# Reading a minibinder's interface, trial by trial

The target is 3-hydroxyacyl-[acyl-carrier-protein] dehydratase from Bacillota.

Target sequence: MRPILNADQIRNILPHKWPFLFLDKVIQLEPGKSGIGIKNVTVSEPFFEGHFPNESIMPGVLIIEALAQMTAVVYVTGELAKIDTLGACSPKIDPSSYVGYLVSVRNMKFLKPVVPGDQLELHVQIGRSLGLISQVEITAYVDKKKVATGSIQVSKRVEEI

Starting binder: SERELRELIAEMRRLQQKLNRMLRSGNASREEIQEAYREWQRLVLAFNRLEIRYGDRLDEDAVDEGATMLVRASESLTRLMRQ

Structure prediction before any mutation:
Amino acid sequence: MRPILNADQIRNILPHKWPFLFLDKVIQLEPGKSGIGIKNVTVSEPFFEGHFPNESIMPGVLIIEALAQMTAVVYVTGELAKIDTLGACSPKIDPSSYVGYLVSVRNMKFLKPVVPGDQLELHVQIGRSLGLISQVEITAYVDKKKVATGSIQVSKRVEEI
Amino acid sequence: SERELRELIAEMRRLQQKLNRMLRSGNASREEIQEAYREWQRLVLAFNRLEIRYGDRLDEDAVDEGATMLVRASESLTRLMRQ
């Protein structure tokens, strides 16, 4: 099945560049609500540089970063859909200008180690908002087994109004 | 241990302060940005080893704080590399 968004399309949405872009593709997307992204974990990742054998474990913080990037895709595509609905459109609007920022990480649990050769499925669901802050439920899977779960809070950029 | 985690969080805070100064100046050199990236990498790995070694015995709020700080630092580094 073709991805909903490929890597080039993701680069047009997110400000992230190598070595911080962790999304390879998006396979499900409900703009503004939820989505599923893919990260292939390889031996070539910069965060494995200098590791001894048998210590190649992807840091949990980087799994969170990947989930946050998937969250940004869901959020930005939702905002773009609203602009199209209102008829306010400019081809000069940079989609990355709608990327918010991380407020906090909450209740993260890392259930299984993630190693080179794993394919992460990055599931995010945007929940209720309190003003400019939204709670987002995040879960990562490898081979249909949970490897990480928790939530994050994200905030909209103030100047976008 | 909790002391080790608190010490890492203090290091993360100093890194974020450094990153904030670099962003405000707009004139950080490639070398300075690369040094900050290596420092960030070291902290990510140290935090990862604490999580693996101690697991659920670590204070959950402090773990959440450390994770928050490291993810925010990566976003600051992303902005610096776009300069």

Every structure and binding effect here is predicted by computation, not measured.

## Helices 2 and 3 across the target's face

Problem: In trial 1, does Q41V/D64L disrupt association? The binder's Q41 and D64 hydrogen-bond to the target backbone at P46 and N107, respectively.

Solution: No, predicted association is about the same, and the start remains the baseline. V41 has no steady contact, while L64 lies against the target's R106 and M108. Other contacts may offset the lost bonds.

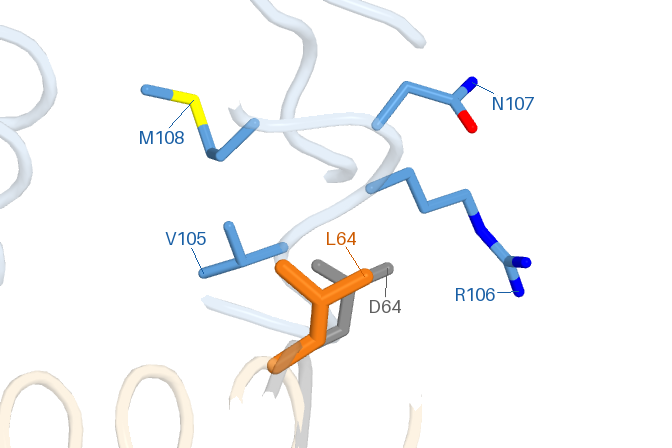
D64L near target R106 and M108, with the old side chain gray, the new orange and the target blue. The close-ups each come from a single predicted structure, whose polar contacts are dashed; a bond that most other predictions lack is treated as absent in the text.

Problem: Where does trial 2, Y37F/D64E/A67G/R79H, land relative to the baseline? In order, the old residues meet the target's P19 and F20, V105 to N107, V105, and the like-charged R157.

Solution: Far below it in predicted binding. F37 and E64 keep most contacts, H79 has none, and G67 only grazes target V61. Glycine may both loosen packing and destabilize helix 3.

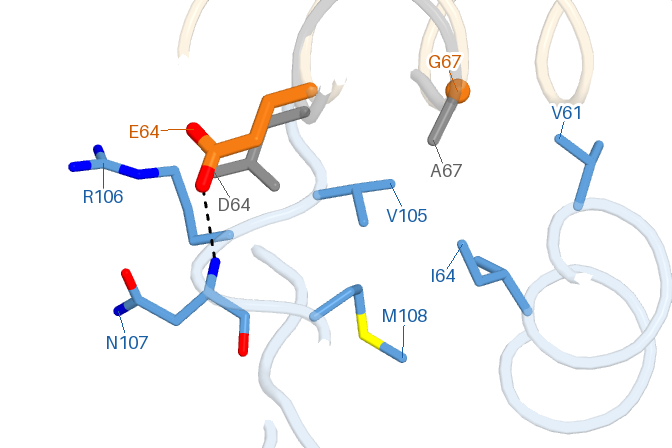
D64E and A67G near target V61, V105, R106 and N107.

Problem: What does trial 3, W40F/L45V/L77M, do to complex formation? W40 rests on the target's F20 and L62, L45 on its H51, and L77 on its F20.

Solution: Complex formation is predicted to be disfavoured. All three keep their partners, so the contacts offer no clear explanation.

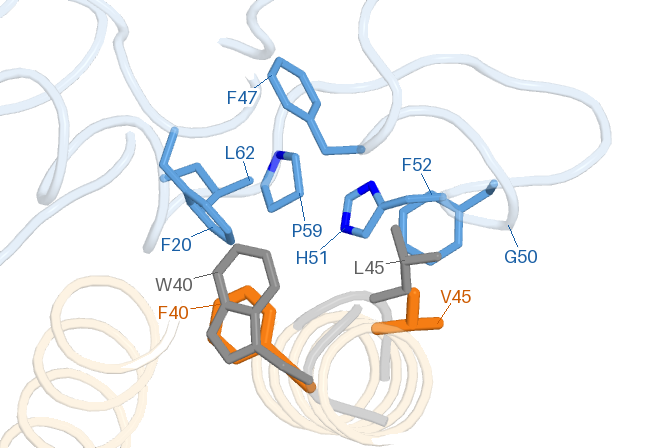
W40F and L45V near target F20, H51 and L62.

Problem: Does trial 4, V44L/E51V/A67E, leave binding better or worse? The old residues touch the target's P59, F110 and V105, respectively.

Solution: Far worse, by prediction. The binder cannot be placed reliably, so crowding from the larger residues at 44 and 67 is only a guess.

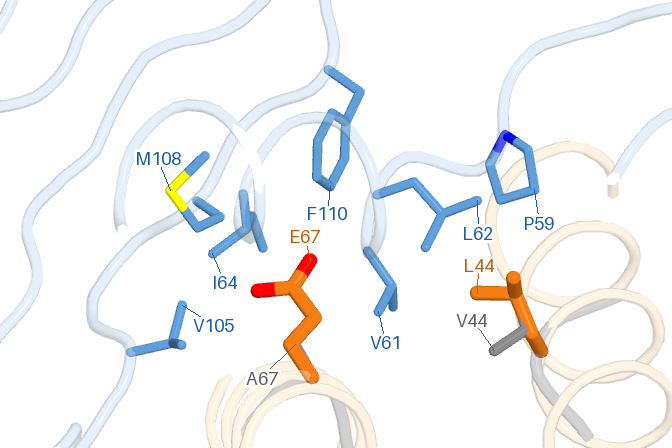
A67E and V44L overlaid on the earlier pose, near target P59 and V105.

Problem: In trial 5, does E60R/V71S disrupt association? E60 forms a salt bridge with target K109, and V71 nestles against target I64, E65 and L102.

Solution: Yes, predicted association is severely disrupted. R60 faces K109 with a like charge, and S71 scarcely reaches valine's partners. Repulsion and lost hydrophobic packing could both contribute.

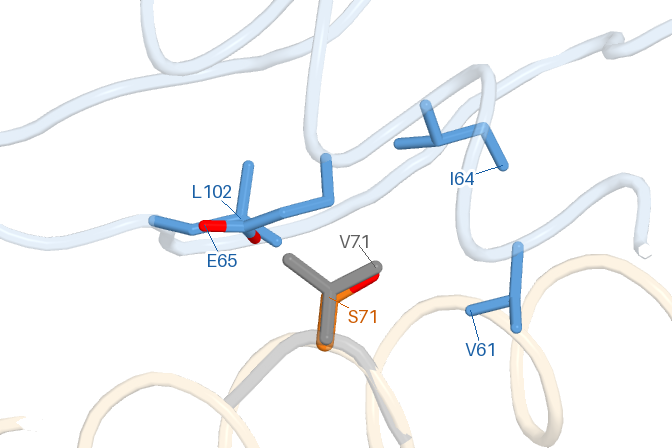
V71S near target V61, I64, E65 and L102.

## The target's loops around H16 and H51

Problem: Where does trial 6, L45H/I52L, land? L45 touches the target's H51, and I52 brushes its I57.

Solution: Above the baseline in predicted binding, and both changes carry forward. H45 stays against H51, while L52 settles on the target's F52 and I57. Binder R49 also reaches F52, suggesting fuller coverage of this loop.

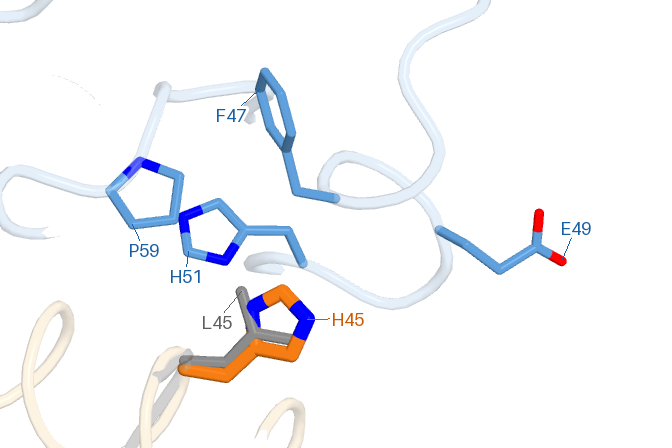
L45H near target F47, E49, H51 and P59.

Problem: How does trial 7, W40E/E51M/L52R/E75Y, affect complex formation? W40 covers target F20 and L62, E51 meets F110, and L52 meets F52 and I57. E75 bonds to the backbone of target L102, near the like-charged E65.

Solution: It is predicted to be disfavoured. M51 keeps F110, R52 pairs with target E55, and Y75 reaches target H16 and V99. But E40 hardly touches F20, so the lost hydrophobic cover probably outweighs these gains.

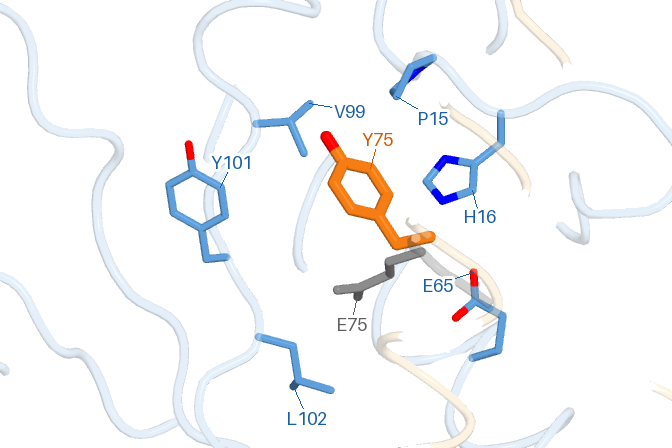
E75Y near target H16, E65, V99 and L102.

Problem: Is binding better or worse in trial 8, N48H/L77I/T78V/M81Q? N48 touches the target's F52 and P59, T78 its H16, and both L77 and M81 its F20.

Solution: Better, by prediction, and all four join the baseline. H48 adds target I57, V78 adds P15 and F20, and I77 and Q81 keep F20. A broad ring and a nonpolar branch plausibly suit these surfaces, though no change is tested alone.

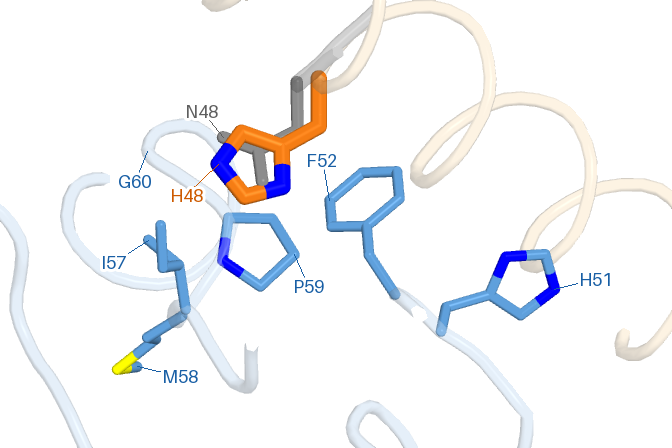
N48H near target H51, F52, I57 and P59.

Problem: In trial 9, does V44M/H45Y/R79Y disrupt association? V44 sits on target P59 and L62, H45 touches target H51 and bonds to the F47 backbone, and R79 skims the target's tail.

Solution: Yes, severely, in the prediction. Yet M44 adds target V61, Y45 adds a bond to the E49 backbone, and Y79 bonds to R157. These gains do not explain the result, though the extra bulk may strain the fit.

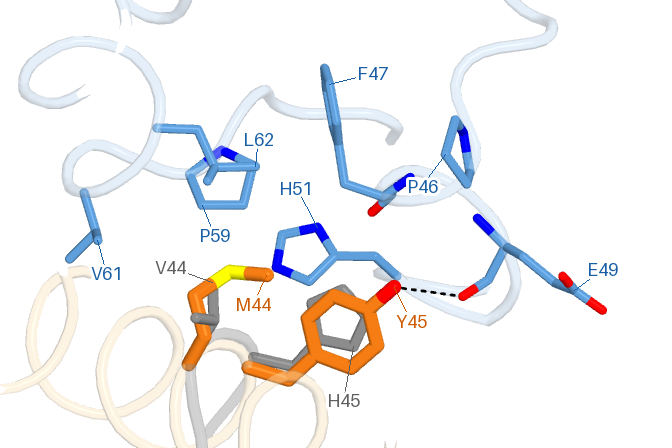
H45Y and V44M near target F47, E49, H51, P59 and V61.

## The target's tail and the rim

Problem: Where does trial 10, L23V/R72D, land? L23, in helix 1, touches target I161. R72 lies along target Y101 and L102, bonds to the L102 backbone and pairs with E159.

Solution: Below the baseline in predicted binding. V23 loses steady contact and D72 only grazes L102. Both seem too short, and aspartate cannot replace a salt bridge to glutamate.

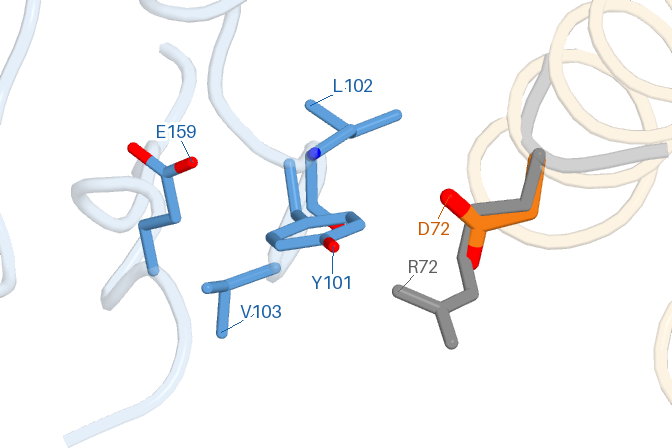
R72D near target Y101, L102 and E159.

Problem: What does trial 11, Q17R/A62V/R82N, do to complex formation? Q17 and A62 have no steady target contact, while R82 touches target P15, pairs with D94 and bonds to S96.

Solution: It is predicted to be favoured, and all three enter the baseline. N82 and binder Q81 now bond to the target backbone at P15 and K17, respectively, perhaps anchoring the end of helix 3. R17 and V62 still lack contacts, so any help from them would be indirect.

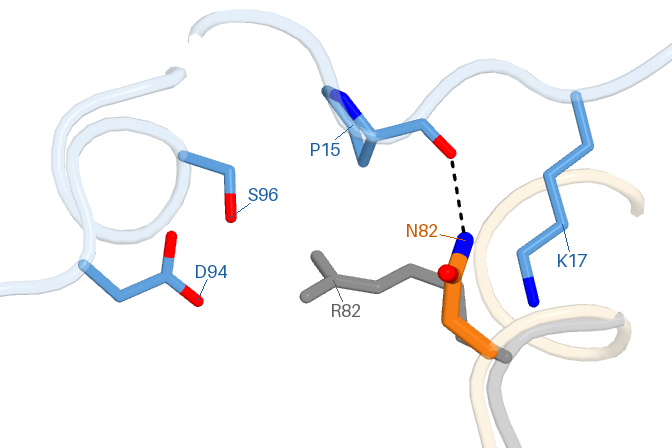
R82N near target P15, K17, D94 and S96.

## The surface around V61 and its neighbours

Problem: Is binding better or worse in trial 12, L52I/L70D? L52 rests on the target's F52, and L70 on its V61.

Solution: The prediction is far worse, with no dependable bound arrangement. The likely cause is L70D, which would press a charge against a nonpolar side chain.

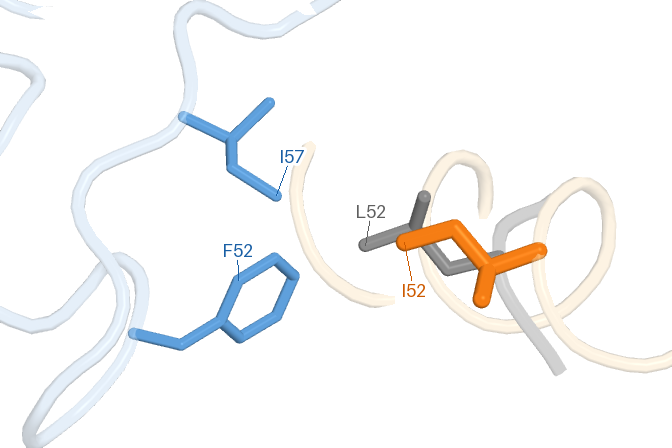
L52I near target F52 and I57.

Problem: In trial 13, does V44S/R49K disrupt association? V44 touches the target's P59 and L62, and R49 its F52.

Solution: Yes, predicted association falls sharply. K49 pairs with target E55, S44 merely brushes V61, and helix 1 releases target I161. Serine may be too small and polar here. Since leucine and methionine also accompanied large losses, valine's size may matter.

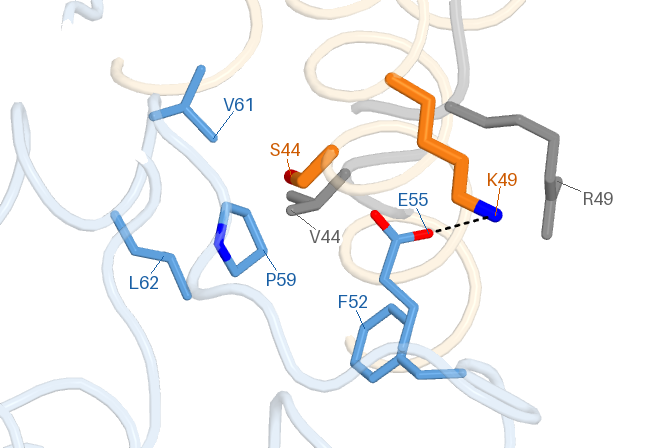
V44S and R49K near target F52, E55, P59 and L62.

Problem: Where does trial 14, L52I/E75S, land? L52 touches target F52, and E75 bonds to the target's L102 backbone near E65.

Solution: On par in predicted binding, and the baseline stays. I52 keeps F52, which strengthens the case against L70D in trial 12. S75 has no steady contact, perhaps trading a lost bond for relief from repulsion.

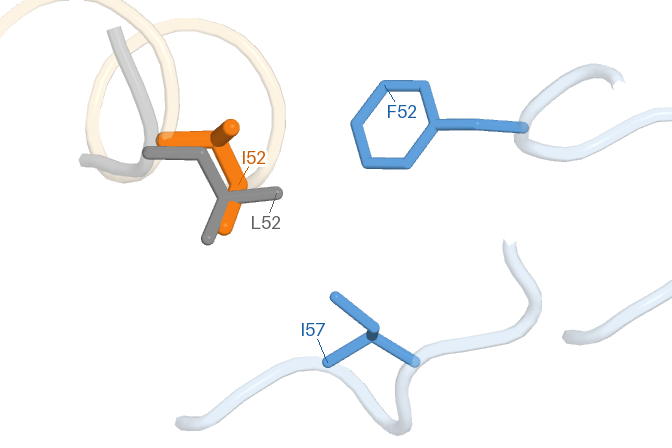
L52I beside target F52 and I57.

Problem: How does trial 15, V71A/V78I, affect complex formation? V71 touches the target's I64 and L102, and V78 its P15, H16 and F20.

Solution: It is predicted to be strongly disfavoured. A71 only skims target V61 and L102, and I78 loses P15. As with serine in trial 5, shrinking position 71 probably leaves a hydrophobic gap.

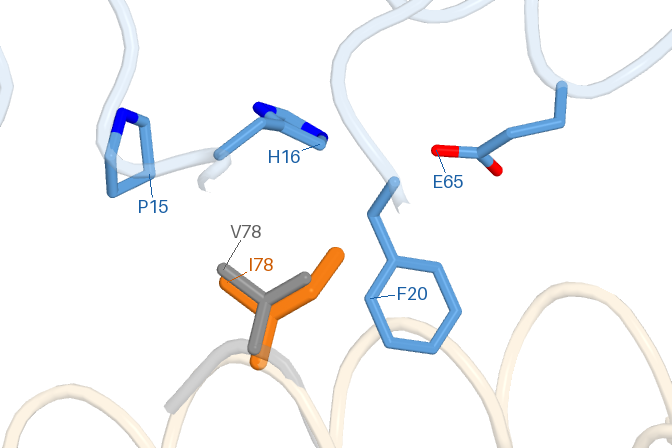
V78I near target P15, H16 and F20.

Problem: Is binding better or worse in trial 16, Q41Y/A67E/Q81F? Q41 bonds to the target's P46 backbone, and A67 lightly meets its V61, I64 and V105. Q81 touches target F20 and bonds to the K17 backbone.

Solution: Worse, by prediction. Y41 lies on target P46 and F47, E67 on I64, V105 and M108, and F81 on F20. Both hydrogen bonds disappear, and glutamate probably pays a price for its nonpolar surroundings.

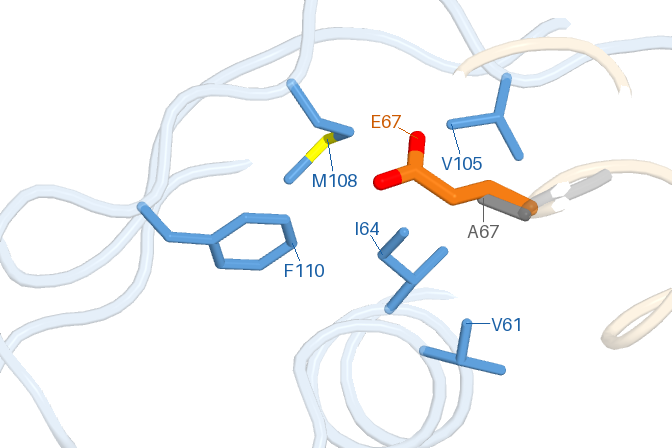
A67E near target I64, V105 and M108.

## What the target wants

The best design comes from trial 11 and includes the changes from trials 6 and 8. It is predicted to bind far better than the start, with a confidently modelled interface.

Final binder: SERELRELIAEMRRLQRKLNRMLRSGNASREEIQEAYREWQRLVHAFHRLELRYGDRLDEDVVDEGATMLVRASESIVRLQNQ

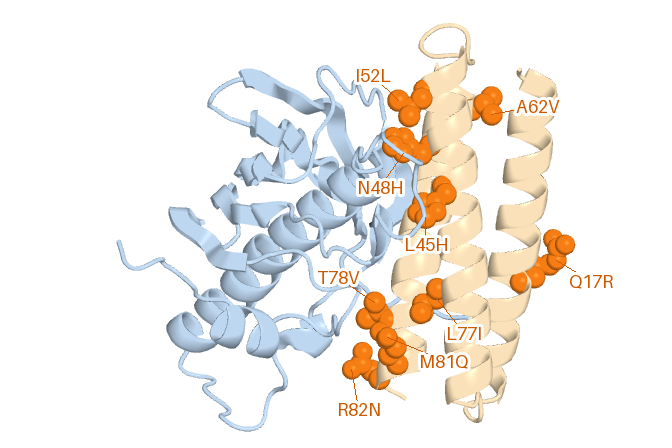
The final complex, with the target pale blue, the binder pale orange and changed side chains as orange spheres.

Because changes came in groups, each preference is an inference. The predictions favor a closely fitted hydrophobic centre: W40 over the target's F20 and L62, V44 on P59, L70 on V61, and V71 against I64 and L102. Small, uncharged A67 suits the space beside them.

Around that centre, they favor binder histidines at 45 and 48 against the target's H51 loop, leucine or isoleucine at 52, and nonpolar I77 and V78 by target F20. At the rim, binder E60 and R72 complement target K109 and E159, while Q81 and N82 bond to the target backbone.

The predictions argue against acidic residues at binder positions 40, 67 and 70, resizing V44, shrinking V71, and reversing the rim charges. Extra contacts alone do not guarantee better predicted binding.